Computed changes at an antibody interface with a bacterial transcriptional regulator

The target is a transcriptional regulator from *Corynebacterium matruchotii*, and the sequence used may be only one domain of it.

Target sequence: MSTREWFTNLPGSPSIKWAAETSGVDRDTISRQLKHDQLSAEIVIKLCQALGKSPVDGLVKTGHIVPEDFNGAGIIGALQRATNQQIITEAGRRMENGKTI

The binder is an antibody Fv, one heavy and one light variable domain, with each chain numbered sequentially from its first residue.

Starting binder: VH: QVQLQQPGAELVKPGASVKLSCKASGYTFTSYFMHWVKQRPGRGLEWIGRINPSNDITAYNEKFKSKATLQVDKPSSTAYMQLSSLTSEDSAVYYCARSLLENPFHLDYWGQGTTLTVSS VL: QAVVTQESALTTSPGETVTLTCRSSTGAVTERNEPNWVQEKPDHLFTGLIGGKFNRTPGVPARFSGSLIGDKAALTITGGQTEDEAIYFCALVYDQVFVFGGGTKLTVL

Predicted starting complex, target first:
Amino acid sequence: MSTREWFTNLPGSPSIKWAAETSGVDRDTISRQLKHDQLSAEIVIKLCQALGKSPVDGLVKTGHIVPEDFNGAGIIGALQRATNQQIITEAGRRMENGKTI
Amino acid sequence: QVQLQQPGAELVKPGASVKLSCKASGYTFTSYFMHWVKQRPGRGLEWIGRINPSNDITAYNEKFKSKATLQVDKPSSTAYMQLSSLTSEDSAVYYCARSLLENPFHLDYWGQGTTLTVSS
Amino acid sequence: QAVVTQESALTTSPGETVTLTCRSSTGAVTERNEPNWVQEKPDHLFTGLIGGKFNRTPGVPARFSGSLIGDKAALTITGGQTEDEAIYFCALVYDQVFVFGGGTKLTVL
């Protein structure tokens, strides 16, 4: 999926004007980035947050990170460094939202 | 058993402000957008805006940006809309409505509305 | 500013199939307009029927379906029931903003 396709497929038929207002980046910069099939990571994150979408998924789909950036030592290392309370808090949040651990 | 509970009526004077409430129950409040919609006789329905209760990010119809302020109180699972500088044009029924997490533009459950009367 | 247009009134009979339409002043309606169909019954009882990519809200009877027909969004009620007598609003999304039609009063005789 191209970055232009990703942007076009966002919920609510967003315009470049909306993206500029939402991200705080001027319209000409966003238009130029999309012309080259790009969006900066900061723009992707802000658009996702405004639409209730995962910024991580947006960064993967726009080519800023690859799924391998989350595999292996990265995830394991974060879990190893997390306090017991952080792990328990996240598990509780997931169970409240109907997710399984 | 999703419910969005709104007071039936509010009577206010011109120039005042009012804070309309929408109490949610039967679902995880922070997992869905809350929207607000205005209905006037002969004018149909107008979308005012939405708020994400988990991060307080709002989006407004430009027409209502200077009129409405959306807020939530997570502990009580209650959404609020404050309307300022009230005029007779603000007399209407105001609904809260919920949208699905993955589909921010799918309004599924609605409150029964609050009838706001602005009268001197 | 975009205008969303619906039939003002339609009449059908129990068991008949009826189709309500929703037209955009800006051009052909597509999935990107995220058509919503909302039912209003007496005493301001609103129910979301269809939204997103023509997804039926859970609990809404299967006789309600959403589609695109030509340049318009459509709500089809297959085998209409007397309790389907109501006002039906269409909403289309333009640049993050819902715009509602004027509503169609459906009478079931």
């Amino acid at each position: 999926m191209s970055t232009r396709e990703w942007f076009t497929n966002l919920p609510g038929s967003p315009s470049i004007k909306w993206a500029a207002e939402t991200s705080g980046v001027d319209r000409d910069t966003i238009s130029r980035q999309l012309k080259h099939d790009q969006l900066s990571a900061e723009i992707v994150i802000k658009l996702c947050q405004a639409l209730g979408k995962s910024p991580v998924d947006g960064l993967v789909k726009t080519g800023h990170i690859v799924p391998e950036d989350f595999n292996g030592a990265g995830i394991i290392g974060a879990l190893q460094r997390a306090t017991n309370q952080q792990i328990i808090t996240e598990a509780g949040r997931r169970m409240e939202n109907g997710k399984t651990i | 058993q999703v419910q969005l509970q709104q007071p039936g009526a509010e009577l206010v004077k011109p120039g005042a402000s009012v804070k309309l409430s929408c109490k949610a129950s039967g679902y995880t409040f922070t997992s869905y957008f809350m929207h607000w919609v205005k209905q006037r006789p002969g004018r149909g329905l107008e979308w005012i805006g939405r708020i994400n209760p988990s991060n307080d990010i709002t989006a407004y119809n430009e027409k209502f940006k200077s009129k409405a302020t959306l807020q939530v109180d997570k502990p009580s699972s209650t959404a609020y809309m404050q309307l300022s500088s009230l005029t007779s044009e603000d007399s209407a029924v105001y609904y809260c409505a919920r949208s699905l997490l993955e589909n921010p533009f799918h309004l599924d459950y609605w409150g029964q509305g609050t009838t706001l009367t602005v009268s001197s | 500013q975009a205008v969303v247009t619906q039939e003002s009134a339609l009449t059908t009979s129990p068991g008949e199939t009826v189709t309500l339409t929703c037209r955009s002043s800006t051009g052909a309606v597509t999935e990107r307009n995220e058509p919503n169909w909302v039912q209003e019954k007496p005493d301001h009882l609103f129910t979301g029927l269809i939204g997103g990519k023509f997804n039926r809200t859970p609990g809404v009877p299967a006789r309600f379906s959403g589609s695109l027909i030509g340049d318009k969004a459509a709500l089809t009620i297959t085998g209409g029931q007397t309790e389907d007598e109501a006002i039906y609003f269409c909403a289309l999304v333009y640049d993050q903003v819902f715009v509602f039609g004027g509503g169609t009063k459906l009478t079931v005789l």

The site on the target combines a loop, Pro11 to Ser15, with helical residues including Thr8, Trp18, Gln49, Ala50 and Leu51. In the starting model, the heavy chain covered Gln49 to Gly52 with Phe33, Arg50 and Ile57, while its Pro104 and Phe105 sat against Pro11. The light chain held the loop through Arg32, Glu34, Val93, Asp95 and Gln96. All of the structures and binding outcomes described here were computed from models, and none has been measured.

1. The first candidate carried two replacements, Ser31 to Glu in heavy CDR-H1 and Asp95 to Glu in light CDR-L3. Together they were predicted to be strongly unfavorable for binding, so the working design stayed as it was. Heavy Ser31 had made no steady contact. Light Asp95 had paired backbone to backbone with target Gly12 and hydrogen-bonded to Ser15 and its backbone. Neither new residue could be placed reliably. Glutamate keeps the charge of aspartate but is longer, which may not suit the space beside Ser15, though the pair leaves the cause open.

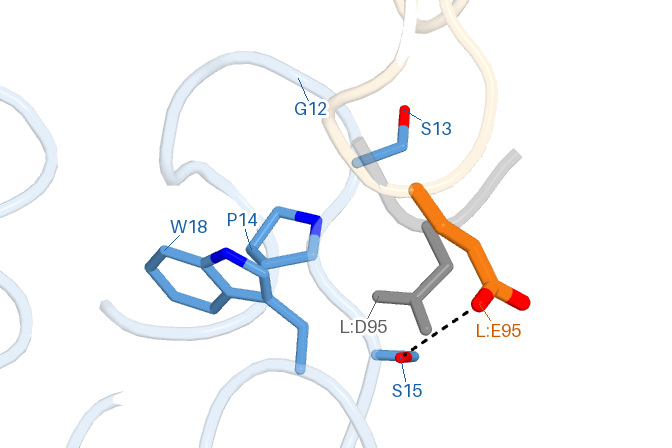
Light Asp95 to Glu, with the old side chain in gray, the new one in orange and target residues Gly12, Ser13, Pro14, Ser15 and Trp18 in blue. The close-ups each come from a single predicted structure, whose polar contacts are dashed; some don't hold up in repeat predictions, and the text doesn't count them.

2. The next candidate combined heavy Phe105 to Leu, in CDR-H3, with light Gln96 to Ser, in CDR-L3. Versus the working design, this variant was probably a far weaker binder, and it was set aside. Phe105 had packed on target Pro11 and Gly12. Gln96 had packed on Gly12 and Trp18, and its side chain had hydrogen-bonded to the backbone of Pro11 and Gly12. The model gave no dependable position for either substitute. Both are smaller, so lost contact area is a plausible reason, but the two effects cannot be separated.

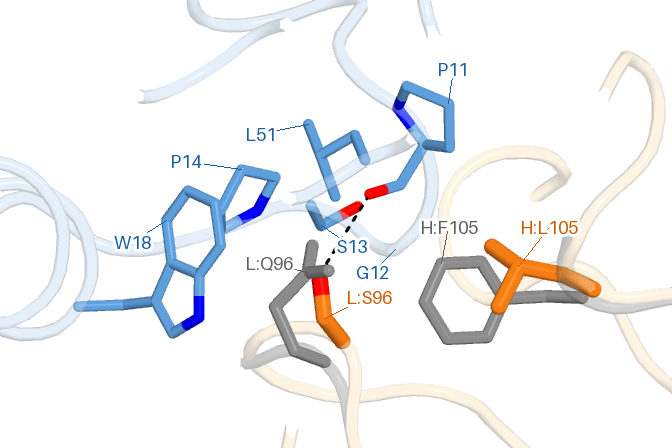
Light Gln96 to Ser and heavy Phe105 to Leu, with target residues Pro11, Gly12, Ser13, Pro14, Trp18 and Leu51.

3. Here light Gln96 to Asn was tried alone. Under this replacement, the interface with the target was predicted to become much weaker, and the glutamine was kept. Asparagine has the same amide group on a shorter side chain, yet the contacts with Pro11, Gly12 and Trp18 could no longer be modelled with confidence. The likely inference is that the shorter reach mattered, since the chemistry is otherwise alike.

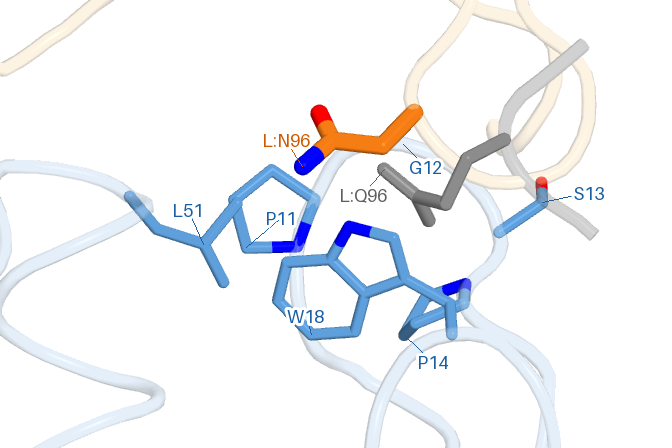
Light Gln96 to Asn, with target residues Pro11, Gly12, Ser13, Pro14, Trp18 and Leu51.

4. Heavy Phe105 to Val was also a single replacement. Introduced into the working design, it produced a large predicted loss in binding to the target, and Phe105 remained. The phenylalanine had lain against target Pro11 and Gly12, whereas the valine had no trustworthy placement. Valine is nonpolar too, so the loss probably reflects its smaller size and missing aromatic ring.

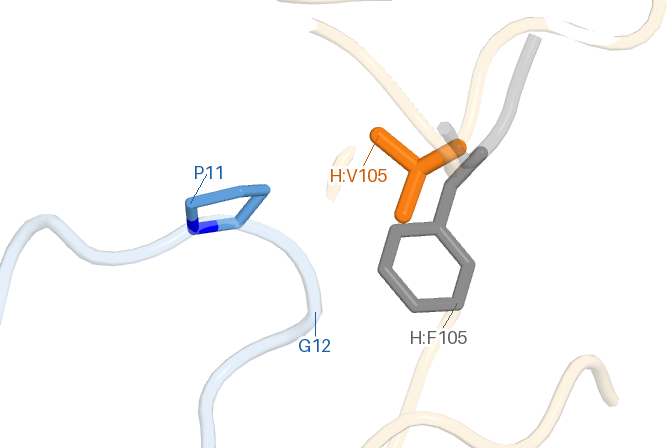
Heavy Phe105 to Val, with target residues Pro11 and Gly12.

5. This candidate paired Thr28 to Asn, in CDR-H1, with Ile57 to Arg, in CDR-H2, both in the heavy chain. Under the pair, the computed affinity moved downward, and neither change was carried forward. Residue 28 had no steady contact before or after. Ile57 had packed on target Gln49 and Ala50, while Arg57 kept only Gln49. A charged side chain is probably a poorer partner for nonpolar Ala50.

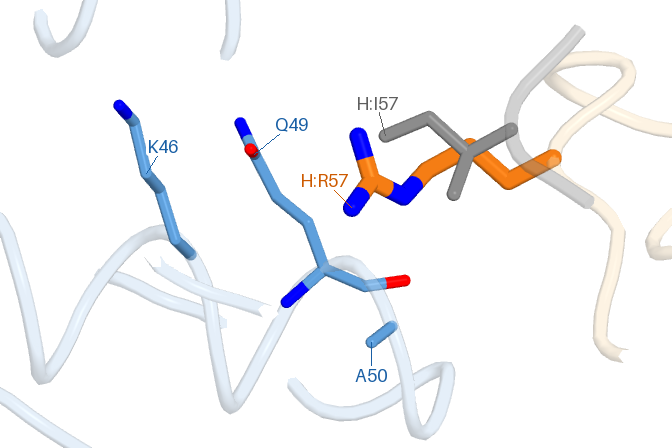
Heavy Ile57 to Arg, with target residues Lys46, Gln49 and Ala50.

6. Heavy Phe105 to Arg was tested by itself. According to the prediction, this variant bound the target far worse than the working design, which went on unchanged. The aromatic packing on Pro11 and Gly12 was replaced by a side chain with no reliable location. Arginine is long enough to reach, but its charge probably fits poorly where a nonpolar ring had been.

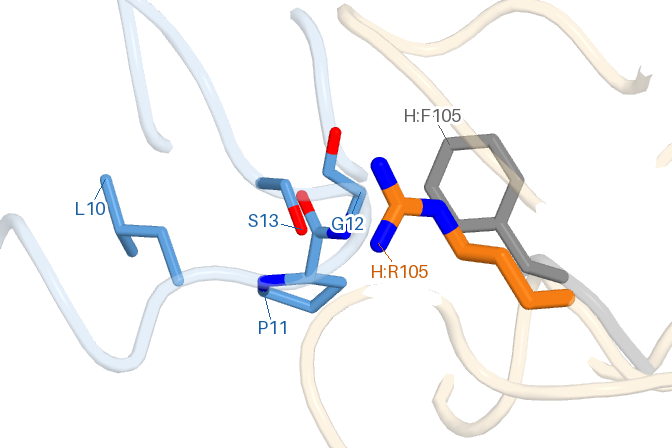
Heavy Phe105 to Arg, the variant laid onto the earlier design's pose, with target residues Leu10, Pro11, Gly12 and Ser13.

7. Two heavy-chain replacements came together: Asn55 to Pro in CDR-H2 and Pro104 to Arg in CDR-H3. The combination was predicted to be highly unfavorable for binding and was dropped. Asn55 had made only marginal contact with target Gln49, while Pro104 had packed on Pro11. Neither new residue was positioned with confidence. Putting a charge in place of a nonpolar proline may have hurt, but Asn55 to Pro could equally have contributed.

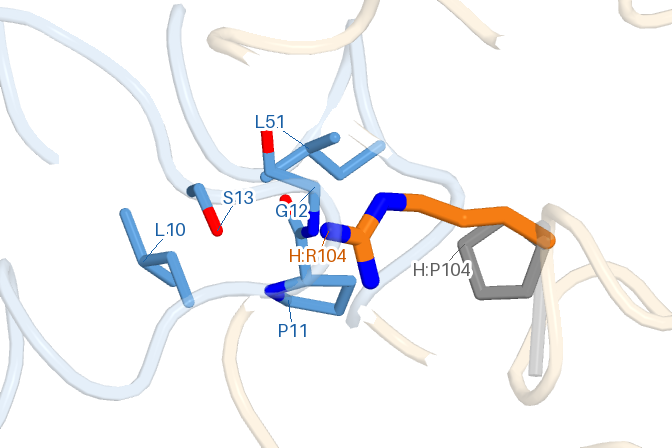
Heavy Pro104 to Arg, the variant laid onto the earlier design's pose, with target residues Leu10, Pro11, Gly12, Ser13 and Leu51.

8. The single replacement here was light Arg32 to Asn, in CDR-L1. Versus the working design, the variant was probably an equally good binder; with no clear gain, arginine was retained. Arg32 had packed on target Thr8, and its backbone had hydrogen-bonded to Ser13. The shorter asparagine gave up the Thr8 contact but kept the backbone bond, which may be why so little changed.

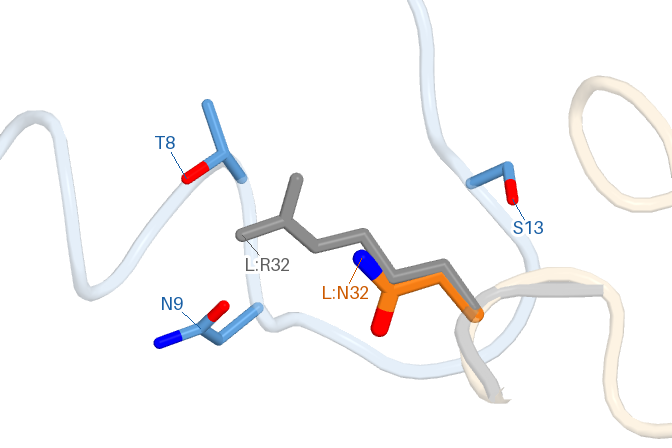
Light Arg32 to Asn, the old binder laid onto the new pose, with target residues Thr8, Asn9 and Ser13.

9. Neighboring light-chain residues changed together in this candidate: Asp95 to Val and Gln96 to Phe. Under the double replacement, the interface was predicted to become much weaker, and the working design was kept. Confidence was lost in the contacts of both residues, from Gly12 and Ser15 to Pro11 and Trp18. Valine cannot supply the side-chain hydrogen bonds that aspartate made to Ser15, a likely part of the loss; the share due to phenylalanine is unknown.

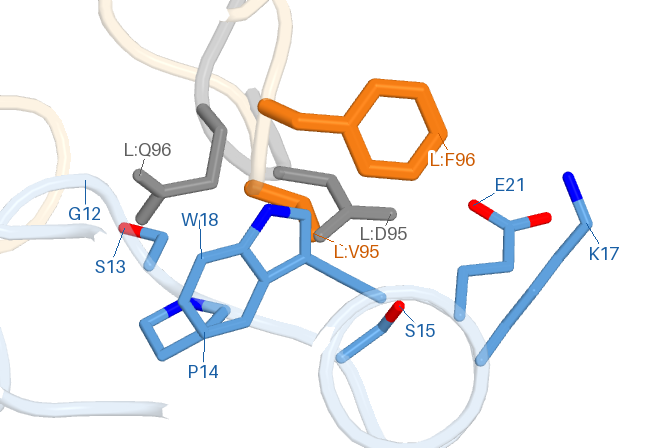
Light Gln96 to Phe and Asp95 to Val, the variant laid onto the earlier design's pose, with target residues Gly12, Ser13, Pro14, Ser15, Lys17, Trp18 and Glu21.

10. Heavy Phe105 to Asp was joined with light Gln96 to Ser. Introduced into the working design, the pair produced a large predicted loss in binding, and both original residues stayed. The packing of Phe105 on Pro11 and Gly12 and the varied contacts of Gln96 gave way to residues without a settled position. A small, charged aspartate is an unlikely substitute for an aromatic ring against proline, although the serine may share the blame.

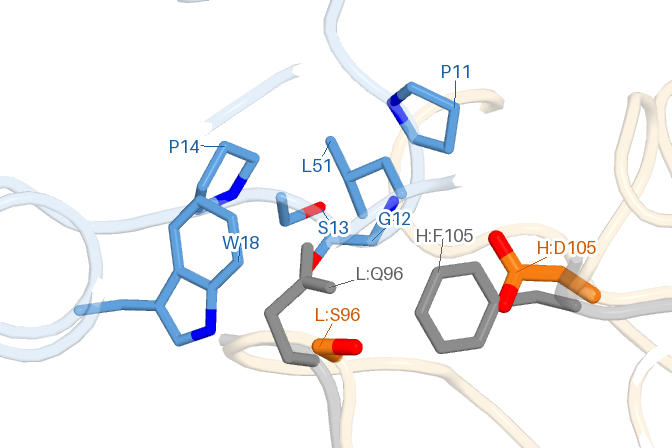
Light Gln96 to Ser and heavy Phe105 to Asp, the variant laid onto the earlier design's pose, with target residues Pro11, Gly12, Ser13, Pro14, Trp18 and Leu51.

11. This heavy-chain pair was Ile57 to Leu, in CDR-H2, and Leu101 to Phe, in CDR-H3. The affinity was predicted to move downward, so neither replacement was adopted. Leu57 still packed on target Gln49 but lost Ala50. Phe101 only grazed Leu51 and Gly52, much as Leu101 had grazed Gly52. Light Gln96 gained packing on Pro14, evidently without compensating. Losing Ala50 may have mattered, but the pair does not isolate it.

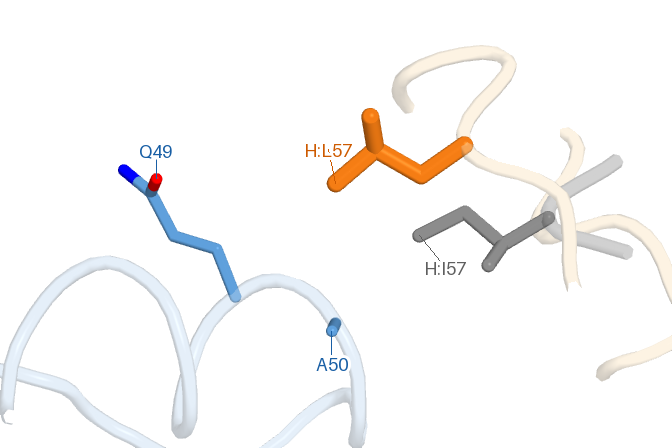
Heavy Ile57 to Leu, with target residues Gln49 and Ala50.

12. Heavy Leu101 to Ser was tried alone. According to the prediction, this variant bound the target better than the working design, and it became the new one. The contacts do not explain the gain: Leu101 had only brushed Gly52, Ser101 made no steady contact, and light Asp95 even lost its backbone pairing with Gly12.

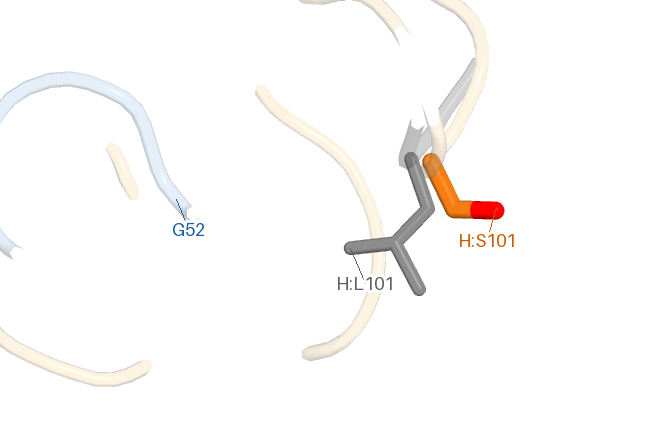
Heavy Leu101 to Ser, with target residue Gly52.

13. Added to the Ser101 design were heavy Ile57 to Tyr and light Gln96 to Val. The pair was predicted to be favorable for binding, and both were carried forward. Tyr57 kept its packing on target Ala50 but not on Gln49. Val96 gave up the side-chain hydrogen bonds to Pro11 and Gly12, kept the backbone pairing with Gly12, and packed on Gly12, Pro14 and Trp18. Heavy Tyr32 also gained contact with Asn97, and light Glu34 with Pro11. Nonpolar valine plausibly suits Pro14 and Trp18, but the gain belongs to the pair.

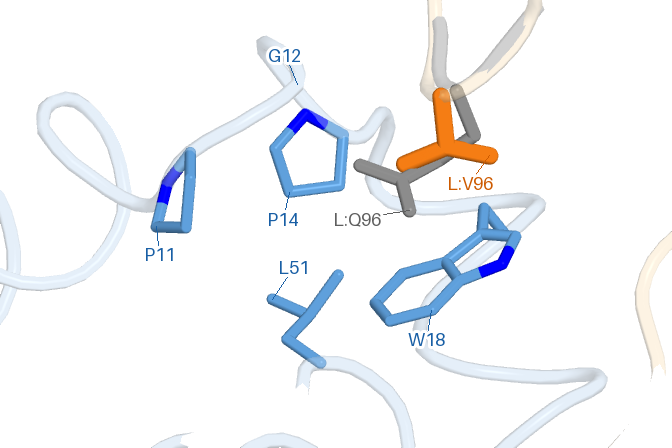
Light Gln96 to Val, the old binder laid onto the new pose, with target residues Pro11, Gly12, Pro14, Trp18 and Leu51.

14. Next came heavy Tyr57 to Phe with light Glu34 to Gln, in CDR-L1. Versus the working design, the variant was probably a far weaker binder, and Tyr57 and Glu34 were kept. Phe57 held Ala50 and added packing on Thr22. Gln34, however, barely met Pro11 and Gly12, where Glu34 had packed on the first and hydrogen-bonded to the backbone of the second. Heavy Asn55 also lost a hydrogen bond to the Gln49 backbone. Removing the negative charge at position 34 may have weakened its hold, though Phe57 is not cleared.

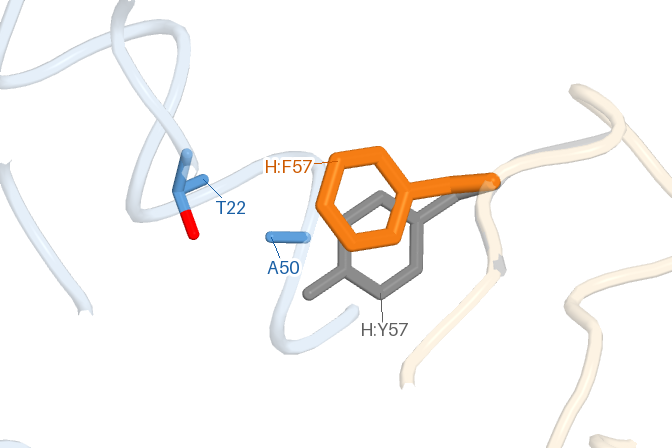
Heavy Tyr57 to Phe, the old binder laid onto the new pose, with target residues Thr22 and Ala50.

15. This candidate joined heavy Asn52 to Leu, in CDR-H2, with light Arg32 to Lys. Under the pair, the interface was predicted to become stronger, and both replacements were accepted. Leu52, like Asn52, only skimmed Gln49 and Gly52. Arg32 had packed on Thr8 and Ser13; the side chain of Lys32 instead hydrogen-bonded to the Thr8 backbone, while its own backbone kept the bond to Ser13. Heavy Pro104 regained packing on Pro11, but heavy Tyr32, heavy Phe33 and light Glu34 each lost some packing. The new lysine bond may have helped, without proof that it drove the gain.

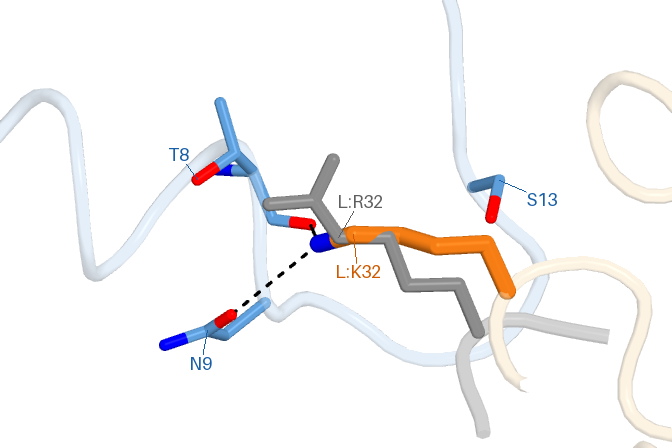
Light Arg32 to Lys, with target residues Thr8, Asn9 and Ser13.

The best design of the run was therefore the one from trial 15, predicted to bind far better than the start. It carries heavy Asn52 to Leu, Ile57 to Tyr and Leu101 to Ser, and light Arg32 to Lys and Gln96 to Val.

Final binder: VH: QVQLQQPGAELVKPGASVKLSCKASGYTFTSYFMHWVKQRPGRGLEWIGRILPSNDYTAYNEKFKSKATLQVDKPSSTAYMQLSSLTSEDSAVYYCARSLSENPFHLDYWGQGTTLTVSS VL: QAVVTQESALTTSPGETVTLTCRSSTGAVTEKNEPNWVQEKPDHLFTGLIGGKFNRTPGVPARFSGSLIGDKAALTITGGQTEDEAIYFCALVYDVVFVFGGGTKLTVL

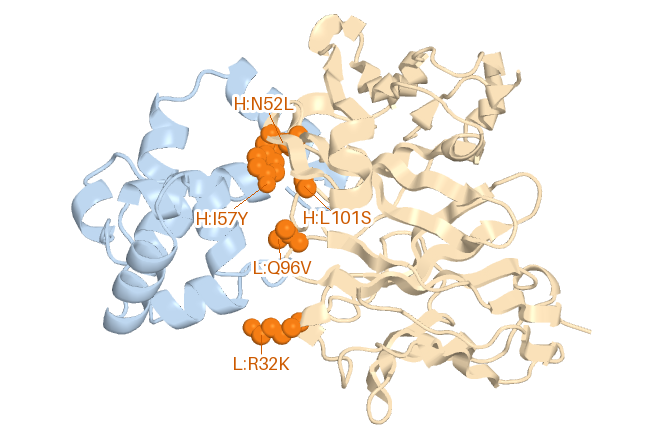
The whole final complex, with the target in pale blue, the binder in pale orange and the side chains that differ from the start as orange spheres.

What this target appears to want is a nonpolar heavy-chain surface beside a light chain that grips the Pro11 to Ser15 loop. The predictions most clearly favor an aromatic residue at heavy 105, against Pro11 and Gly12: valine and arginine each failed alone, and leucine and aspartate failed in pairs. Proline at heavy 104 suits Pro11, and arginine there is best avoided, with the doubt that it was tested only in a pair. At heavy 57, tyrosine against Ala50 was favored; arginine, leucine and phenylalanine all appeared in weaker candidates, each with a second change. Serine at heavy 101 helped by itself, for reasons the contacts do not show.

On the light chain, the predictions favor keeping Asp95 for Ser15 and Glu34 for the Gly12 backbone, although every substitute at these positions came with another edit. Position 96 needs a side chain that reaches Gly12 and Trp18. Glutamine served at first and valine was accepted later, whereas asparagine failed alone and serine and phenylalanine failed in company. Position 32 is more forgiving: asparagine was about equal to arginine, and lysine, able to bond to the Thr8 backbone, was part of a favorable pair.